Scientist: The target is GrpE from Pseudomonadota, the nucleotide exchange factor for the chaperone DnaK. Its sequence, possibly just one domain, is: MENTQENPAGQPADESGRDAQAAQPQAAEVPPAAGEAEAALAEAQARIADLQESFLRAKAETENVRRRGQDDVAKAHKFAIESFAEHLLPVIDSLEAAVGDKSDDIAKVREGVELTLRQLQSALEKGRVQVIDPVGAKFDPHQHQAISMVPAEQEPNTVVTVLQKGYTIADRVLRPALVTVSQPK

The starting nanobody is: QVQLVESGGGLVQAGGSLRLSCAASGSSFRLLIKGWYRQAPGKQRELVAVINYFGKIHYADSVEGRSTISSDNAKNTVYLQLSSLKPEDTAVYYCNALGQGGSPHGGFKSYWGQGTQVTVSS

This is the structural model for those sequences.
């Protein structure tokens, strides 16, 4: 005794046009509510699978972006001074030319040294290194360091003498300018 | 590390002259900022003169025109020549040297001698 519906022809055969025992074509009919629930479940499962695949793909891309970012940072650290070093090469070439100059023309040698100094200053500026040379400026303890307060005609707390220039890099102080400062009156 | 030793102090008559010397030990003397300070009894130590590595000088007003600071890199020595001395110049004179500190962004490091007495009699 079979408990399965193995006779699909049984229901359509009852609706045939033979003597009112024609079978209804149940195979072509709208599925019952159980079939609709089964189709909705299959669609939900397919959507879950799609979402899971999308999630894993996004997760993998996030990890790839993170790894590339870490690699980029490591590379930046390794070659941090490359551009600055390249700007220094003309300075080295100029110094070597000045040292190798077998002329006894002191004025020409001095001119070469002055050119080299300007090239070095340009290289520093290209590296975002700026000079602090604050003669006559108001004393700024962030950028200046006083060795002494001195009597002077200037307004109080004015830089009187710059004894050593200071420098910044990208607005961060590498070293302060070393100065004398007018006394408060 | 820099060590400083002053010499040349003593007793001198008003209107006289005196040359103070400060011998330094250590590398990089040429790049140091060198100076002389003085401290009279009961007073704060004050700057007398300072010279940097390319010859920029500041003199205190009280000694301007009567003093000369100079540096001899070959001898690692800084000098203070005082002339037209006054009783008010009586003090202990200290040699000072300034250089970069041992740590980045630490500013400058200051080195001091033990001082030499200058006494100006009227």
């Amino acid at each position: 005794m079979e408990n399965t519906q193995e006779n699909p022809a049984g229901q359509p055969a009852d609706e045939s046009g033979r003597d009112a025992q024609a079978a209804q074509p149940q195979a072509a009919e709208v599925p019952p509510a159980a079939g609709e629930a089964e189709a909705a479940l299959a669609e939900a499962q397919a959507r879950i699978a799609d979402l899971q695949e999308s999630f894993l793909r996004a997760k993998a891309e996030t990890e790839n972006v993170r790894r590339r970012g870490q690699d980029d940072v490591a590379k930046a650290h390794k070659f941090a001074i490359e551009s600055f070093a390249e700007h220094l090469l003309p300075v080295i070439d100029s110094l070597e030319a000045a040292v190798g100059d077998k002329s006894d023309d002191i004025a020409k040698v001095r001119e070469g040294v002055e050119l080299t100094l300007r090239q070095l200053q340009s290289a520093l500026e290209k590296g975002r290194v700026q000079v602090i040379d604050p003669v006559g400026a108001k004393f700024d303890p962030h950028q200046h360091q006083a060795i002494s307060m001195v009597p002077a005609e200037q307004e109080p707390n004015t830089v009187v003498t710059v004894l050593q220039k200071g420098y910044t890099i990208a607005d961060r102080v590498l070293r302060p300018a070393l100065v004398t400062v007018s006394q408060p009156k | 590390q820099v060590q400083l030793v002053e010499s040349g102090g003593g007793l001198v008559q008003a209107g006289g002259s005196l040359r103070l010397s400060c011998a330094a030990s250590g590398s990089s003397f040429r790049l140091l900022i060198k100076g002389w300070y003085r401290q009279a009894p009961g007073k704060q130590r004050e700057l007398v003169a300072v010279i940097n590595y390319f010859g920029k000088i500041h003199y205190a007003d009280s000694v301007e025109g009567r003093s000369t600071i100079s540096s001899d890199n070959a001898k690692n020595t800084v000098y203070l020549q005082l002339s037209s001395l006054k009783p008010e110049d009586t003090a202990v004179y200290y040699c000072n040297a300034l250089g970069q500190g041992g740590s980045p962004h630490g500013g400058f490091k200051s080195y001091w001698g033990q001082g030499t007495q200058v006494t100006v009699s009227s």

Where does it sit?

Colleague: On strands and loops near the target's C-terminus, where hydrophobic Ile147, Leu163 and Leu178 lie among polar Gln145, Thr161, Gln164 and Arg175. Numbering is sequential along each chain, with no antibody scheme. All structures and binding effects here are computed predictions, not measurements.

Scientist: Start with the binder's CDR1. Is I33A something I'd regret ordering, binding-wise?

Colleague: Probably; predicted binding gets far worse than for the starting design, our running best. Ile33 rests against the target's Leu163, Gln164 and Leu178, and with alanine the model cannot place the binder reliably. A lone methyl group is presumably too small to cover the two leucines.

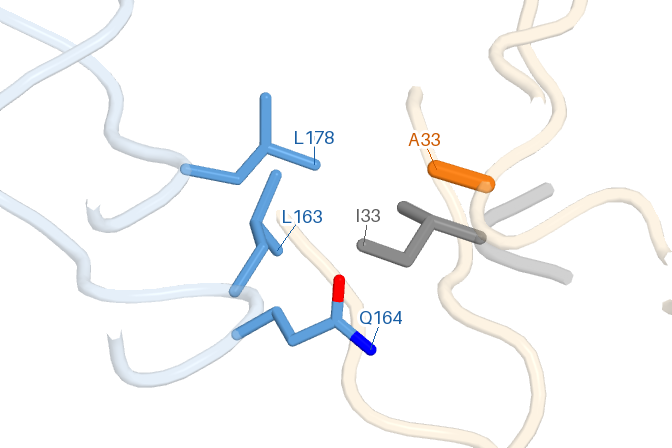
I33A beside target Leu163, Gln164 and Leu178, with the old side chain gray, the new one orange and target residues blue. Here and below, any dashes link polar atoms that lie close in one sampled model; a bond that most other predictions lack is treated as absent in the text.

Scientist: In CDR2, what's V50Y likely to do to binding?

Colleague: Likely diminish it. Tyrosine meets the same target residues as valine, Ile147 and Leu163. Hydrogen bonds appear elsewhere, but the binder's Lys56 loses its packing against target Thr161, and His58 against target Val150. The bulky ring may shift the neighbouring contacts at a cost those bonds don't repay.

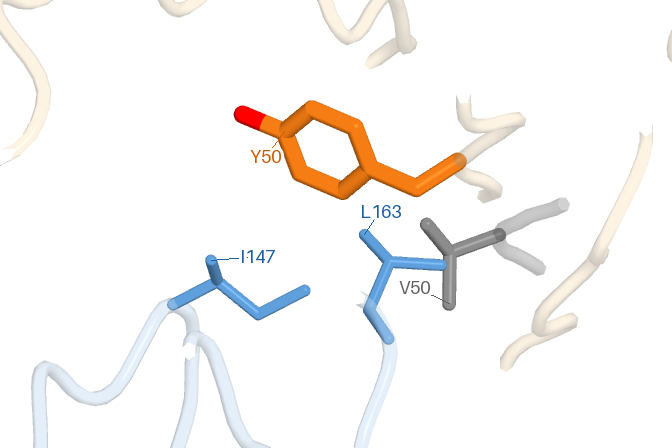
V50Y with target Ile147 and Leu163.

Scientist: How would you characterise the impact of N52D, also in CDR2, on the bound state?

Colleague: The bound state is predicted to be destabilised. Asn52 lies against the target's Leu163 and hydrogen-bonds to its backbone, while the aspartate variant has no dependable docked position. Aspartate is similar in shape, but it lacks the amide's hydrogen-bond donor and would put a charge beside a leucine. Either could explain the loss.

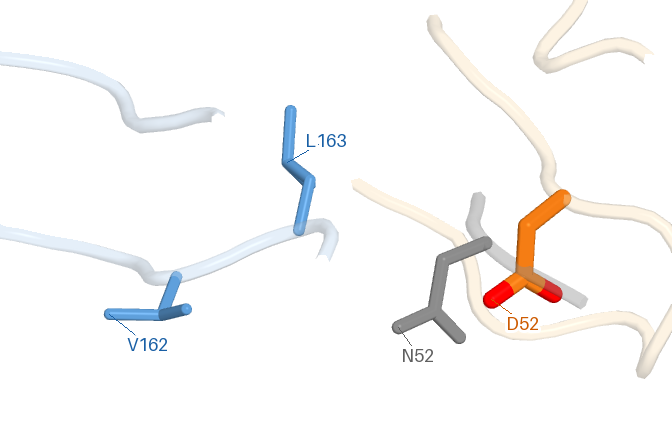
N52D with target Val162 and Leu163.

Scientist: Real talk, is F108N in CDR3 bad news for binding?

Colleague: Yes, predicted binding suffers. Phe108 sits against the target's Gln145 and Leu178, whereas asparagine only grazes those two and Gln164. A short polar side chain seems a poor replacement for the ring's broad nonpolar surface.

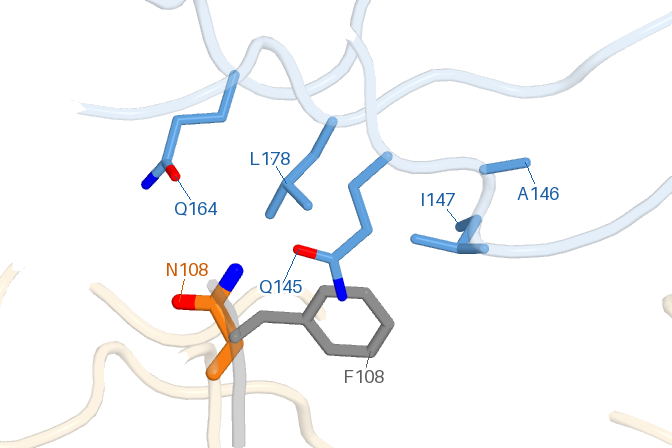
F108N with target Gln145, Gln164, Leu178 and their neighbours.

Scientist: Explain what Q100L, in the same loop, does to binding.

Colleague: It is predicted to impair binding. Glutamine and leucine both just brush the target's Arg175, so the contacts don't explain the drop.

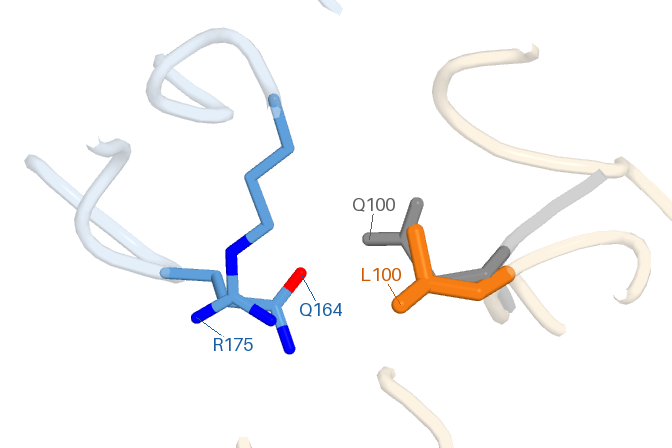
Q100L with target Gln164 and Arg175.

Scientist: Back in CDR2, is Y53W something I'd regret ordering?

Colleague: Probably; modelled binding gets worse. Tyr53 makes glancing contact with the target's Leu163 and Gln164, and tryptophan holds no lasting contact at all. The larger ring may not fit where tyrosine does.

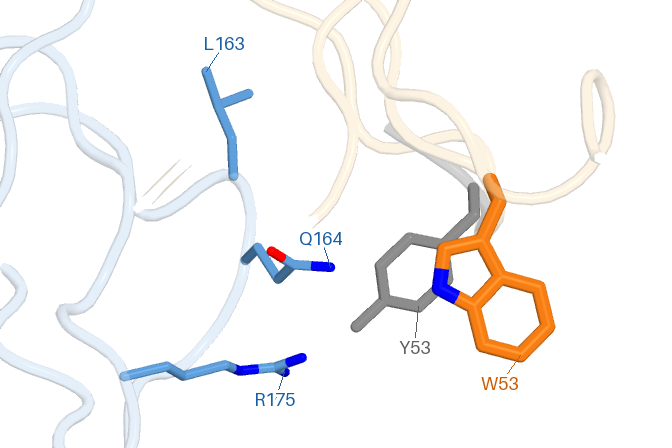
Y53W with target Leu163, Gln164 and Arg175.

Scientist: And what's Y53D likely to do to binding?

Colleague: Likely diminish it. Aspartate also gives up tyrosine's light contacts, and the binder's Ile33 comes away from target Leu163. Since both a larger aromatic and a small acid do worse, tyrosine's particular shape may help seat this part of the binder.

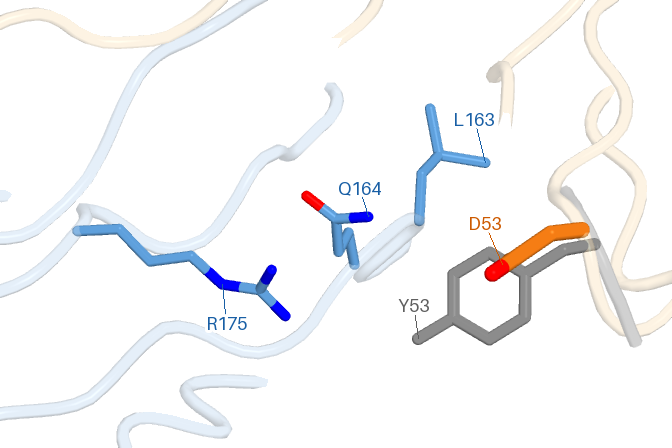
Y53D with target Leu163, Gln164 and Arg175.

Scientist: How would you characterise the impact of L98V, in CDR3, on the bound state?

Colleague: It is stabilised in the prediction, and this variant becomes the running best. Leu98 touches the target's Ile147 and Leu178, while valine keeps only Leu178 in this model. Meanwhile, the binder's Tyr53 replaces Ile33 against target Gln164. My inference is that the shorter hydrophobic side chain lets the surrounding residues settle more comfortably.

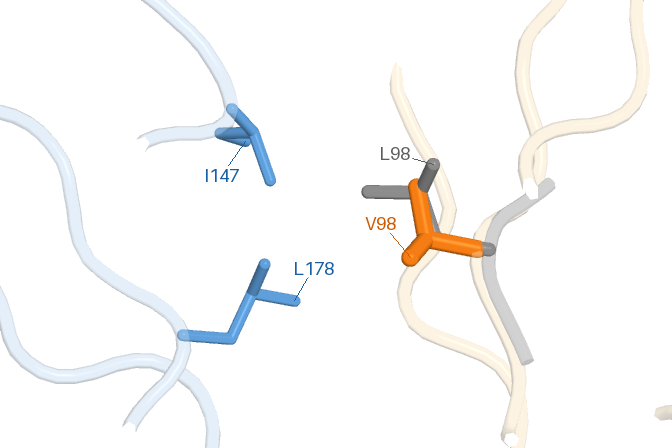
L98V with target Ile147 and Leu178.

Scientist: Real talk, is V98F on that new background bad news for binding?

Colleague: Yes, computed binding suffers. Phenylalanine reaches the target's Gln145 and Ile147 as well as Leu178. However, the binder's Ile33 moves from Leu178 to Ile147, and Phe108 leaves target Gln164. With valine ahead of both leucine and phenylalanine, space appears tight here, and extra contacts may come at the neighbours' expense.

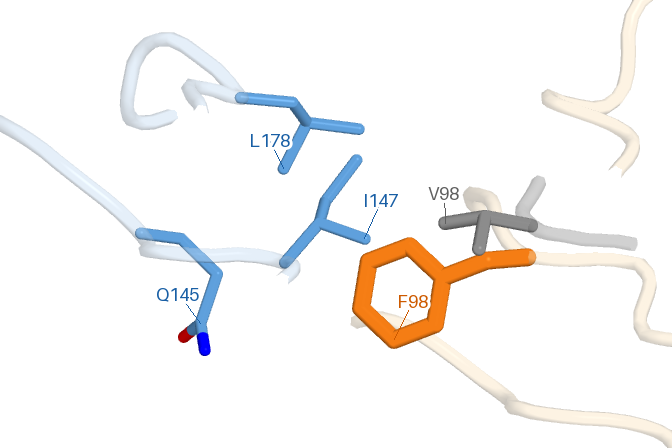
V98F with target Gln145, Ile147 and Leu178.

Scientist: Explain what F108L does to binding.

Colleague: It leaves predicted binding about the same, so the running best stands. With Val98 present, Phe108 spans the target's Gln145, Gln164, Arg175, Pro176 and Leu178. Leucine retains just Gln145 and Leu178, which may be the essential ones. There could also be compensation, as the binder's His58 gains packing against target Thr161 and Gln100 hydrogen-bonds to target Gln164.

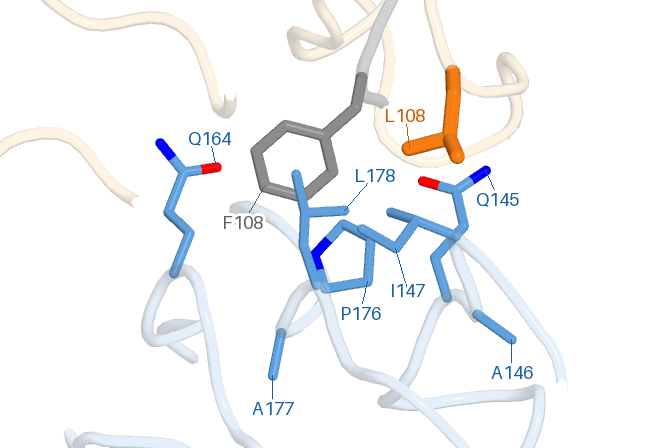
F108L with target Gln145, Gln164, Pro176, Leu178 and their neighbours.

Scientist: Is Q100W something I'd regret ordering, binding-wise?

Colleague: No, it improves predicted binding, and the running best now carries both L98V and Q100W. Where glutamine skims the target's Arg175, tryptophan lies against both Arg175 and Pro176, although the binder's Phe108 lets go of target Gln164. A broad aromatic face suits arginine's flat, charged end and proline's ring. That may be what leucine, hydrophobic but smaller, cannot offer here.

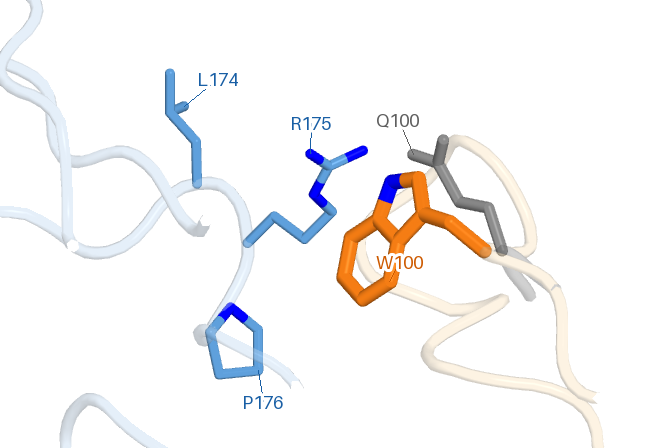
Q100W with target Leu174, Arg175 and Pro176.

Scientist: From there, what's W100E likely to do to binding?

Colleague: Likely diminish it. Glutamate stays against the target's Arg175 and forms a salt bridge with it, and the binder's Phe108 regains target Gln164, but the Pro176 contact at position 100 disappears. Charged groups give up favourable hydration when they pair, so the bridge may be worth less than tryptophan's coverage.

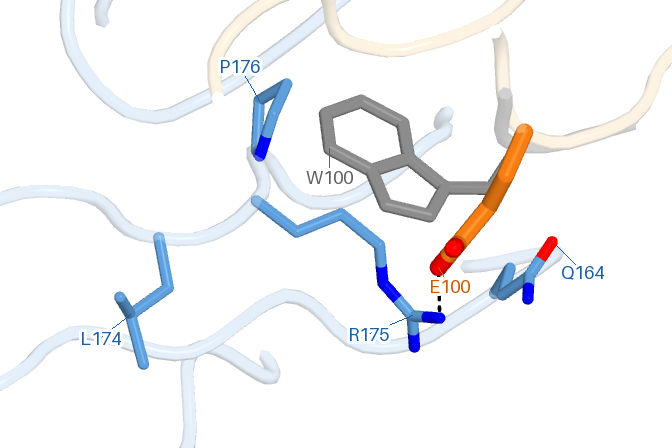
W100E with target Gln164, Leu174, Arg175 and Pro176.

Scientist: How would you characterise the impact of L32N, in CDR1, on the bound state?

Colleague: The modelled bound state is essentially unaltered, and the substitution isn't carried forward. Neither leucine nor asparagine keeps in touch with the target, which probably explains why polarity matters so little here.

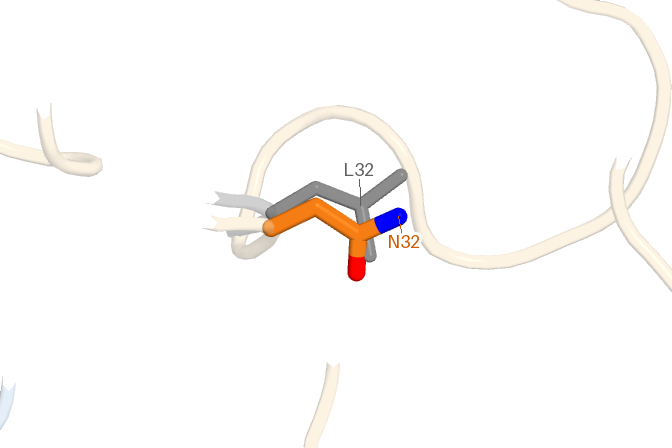
L32N, with no target residue close enough to be drawn.

Scientist: Real talk, is F108Y bad news for binding?

Colleague: No, the prediction is roughly neutral, and Phe108 stays. Tyrosine preserves the ring's contacts with the target's Gln145, Arg175, Pro176 and Leu178, and adds a hydrogen bond to the Pro176 backbone. That bond may merely replace one with water.

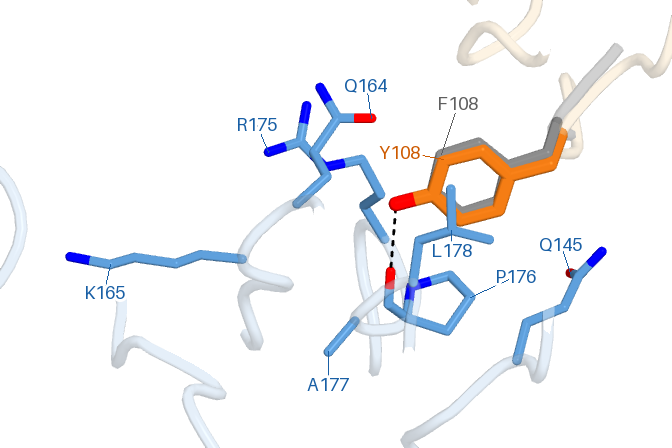
F108Y with target Gln145, Arg175, Pro176, Leu178 and their neighbours.

Scientist: Explain what F108I does to binding.

Colleague: It impairs binding in the model. Of phenylalanine's target contacts, isoleucine keeps only Gln145, and the binder's Val98 also loses target Leu178. Isoleucine branches closer to the backbone than leucine, which may limit its reach. Across this position, the side chains that hold up all sit firmly against Leu178, while asparagine and isoleucine do not.

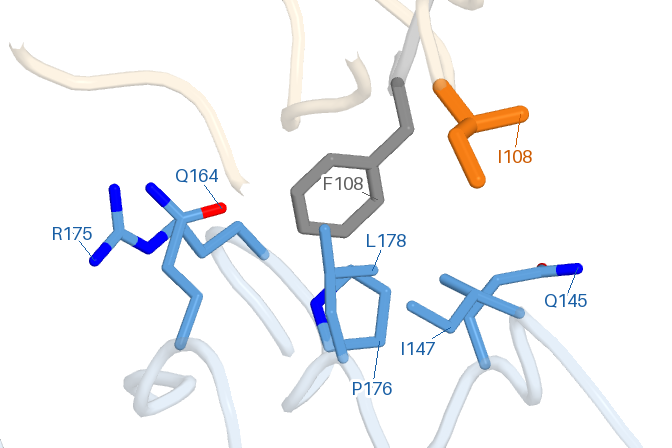
F108I with target Gln145, Arg175, Pro176, Leu178 and their neighbours.

Scientist: Which design comes out best overall?

Colleague: The one with L98V and Q100W. It is predicted to bind far better than the start, though confidence in its modelled interface is only moderate. Its sequence is: QVQLVESGGGLVQAGGSLRLSCAASGSSFRLLIKGWYRQAPGKQRELVAVINYFGKIHYADSVEGRSTISSDNAKNTVYLQLSSLKPEDTAVYYCNAVGWGGSPHGGFKSYWGQGTQVTVSS

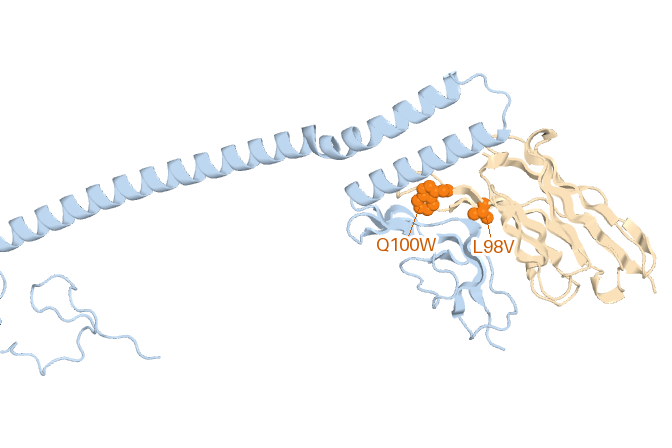
The whole final complex, with the target pale blue, the binder pale orange and the side chains that differ from the start as orange spheres.

Scientist: So what does this target want from a binder?

Colleague: The predictions favor closely fitted hydrophobic cover for its Ile147, Leu163 and Leu178. On the binder, that means isoleucine at 33 and compact valines at 50 and 98, with Val98 reaching both Ile147 and Leu178 in the final model. Position 108 needs to reach target Gln145 and Leu178, as phenylalanine, tyrosine and leucine do, and position 100 does best with tryptophan across target Arg175 and Pro176.

They also favor neutral Asn52, bonded to the target's Leu163 backbone, and Tyr53 against target Gln164. Binder Tyr37, Leu47, Lys56 and His58 complete the interface, though no substitution tests them directly.

The changes to avoid, by these predictions, are shrinking 33 to alanine, crowding 50 or 98 with a ring, acids at 52, 53 or 100, tryptophan at 53, leucine at 100, and asparagine or isoleucine at 108. On this surface, an added hydrogen bond or salt bridge does not appear to make up for a poorer fit.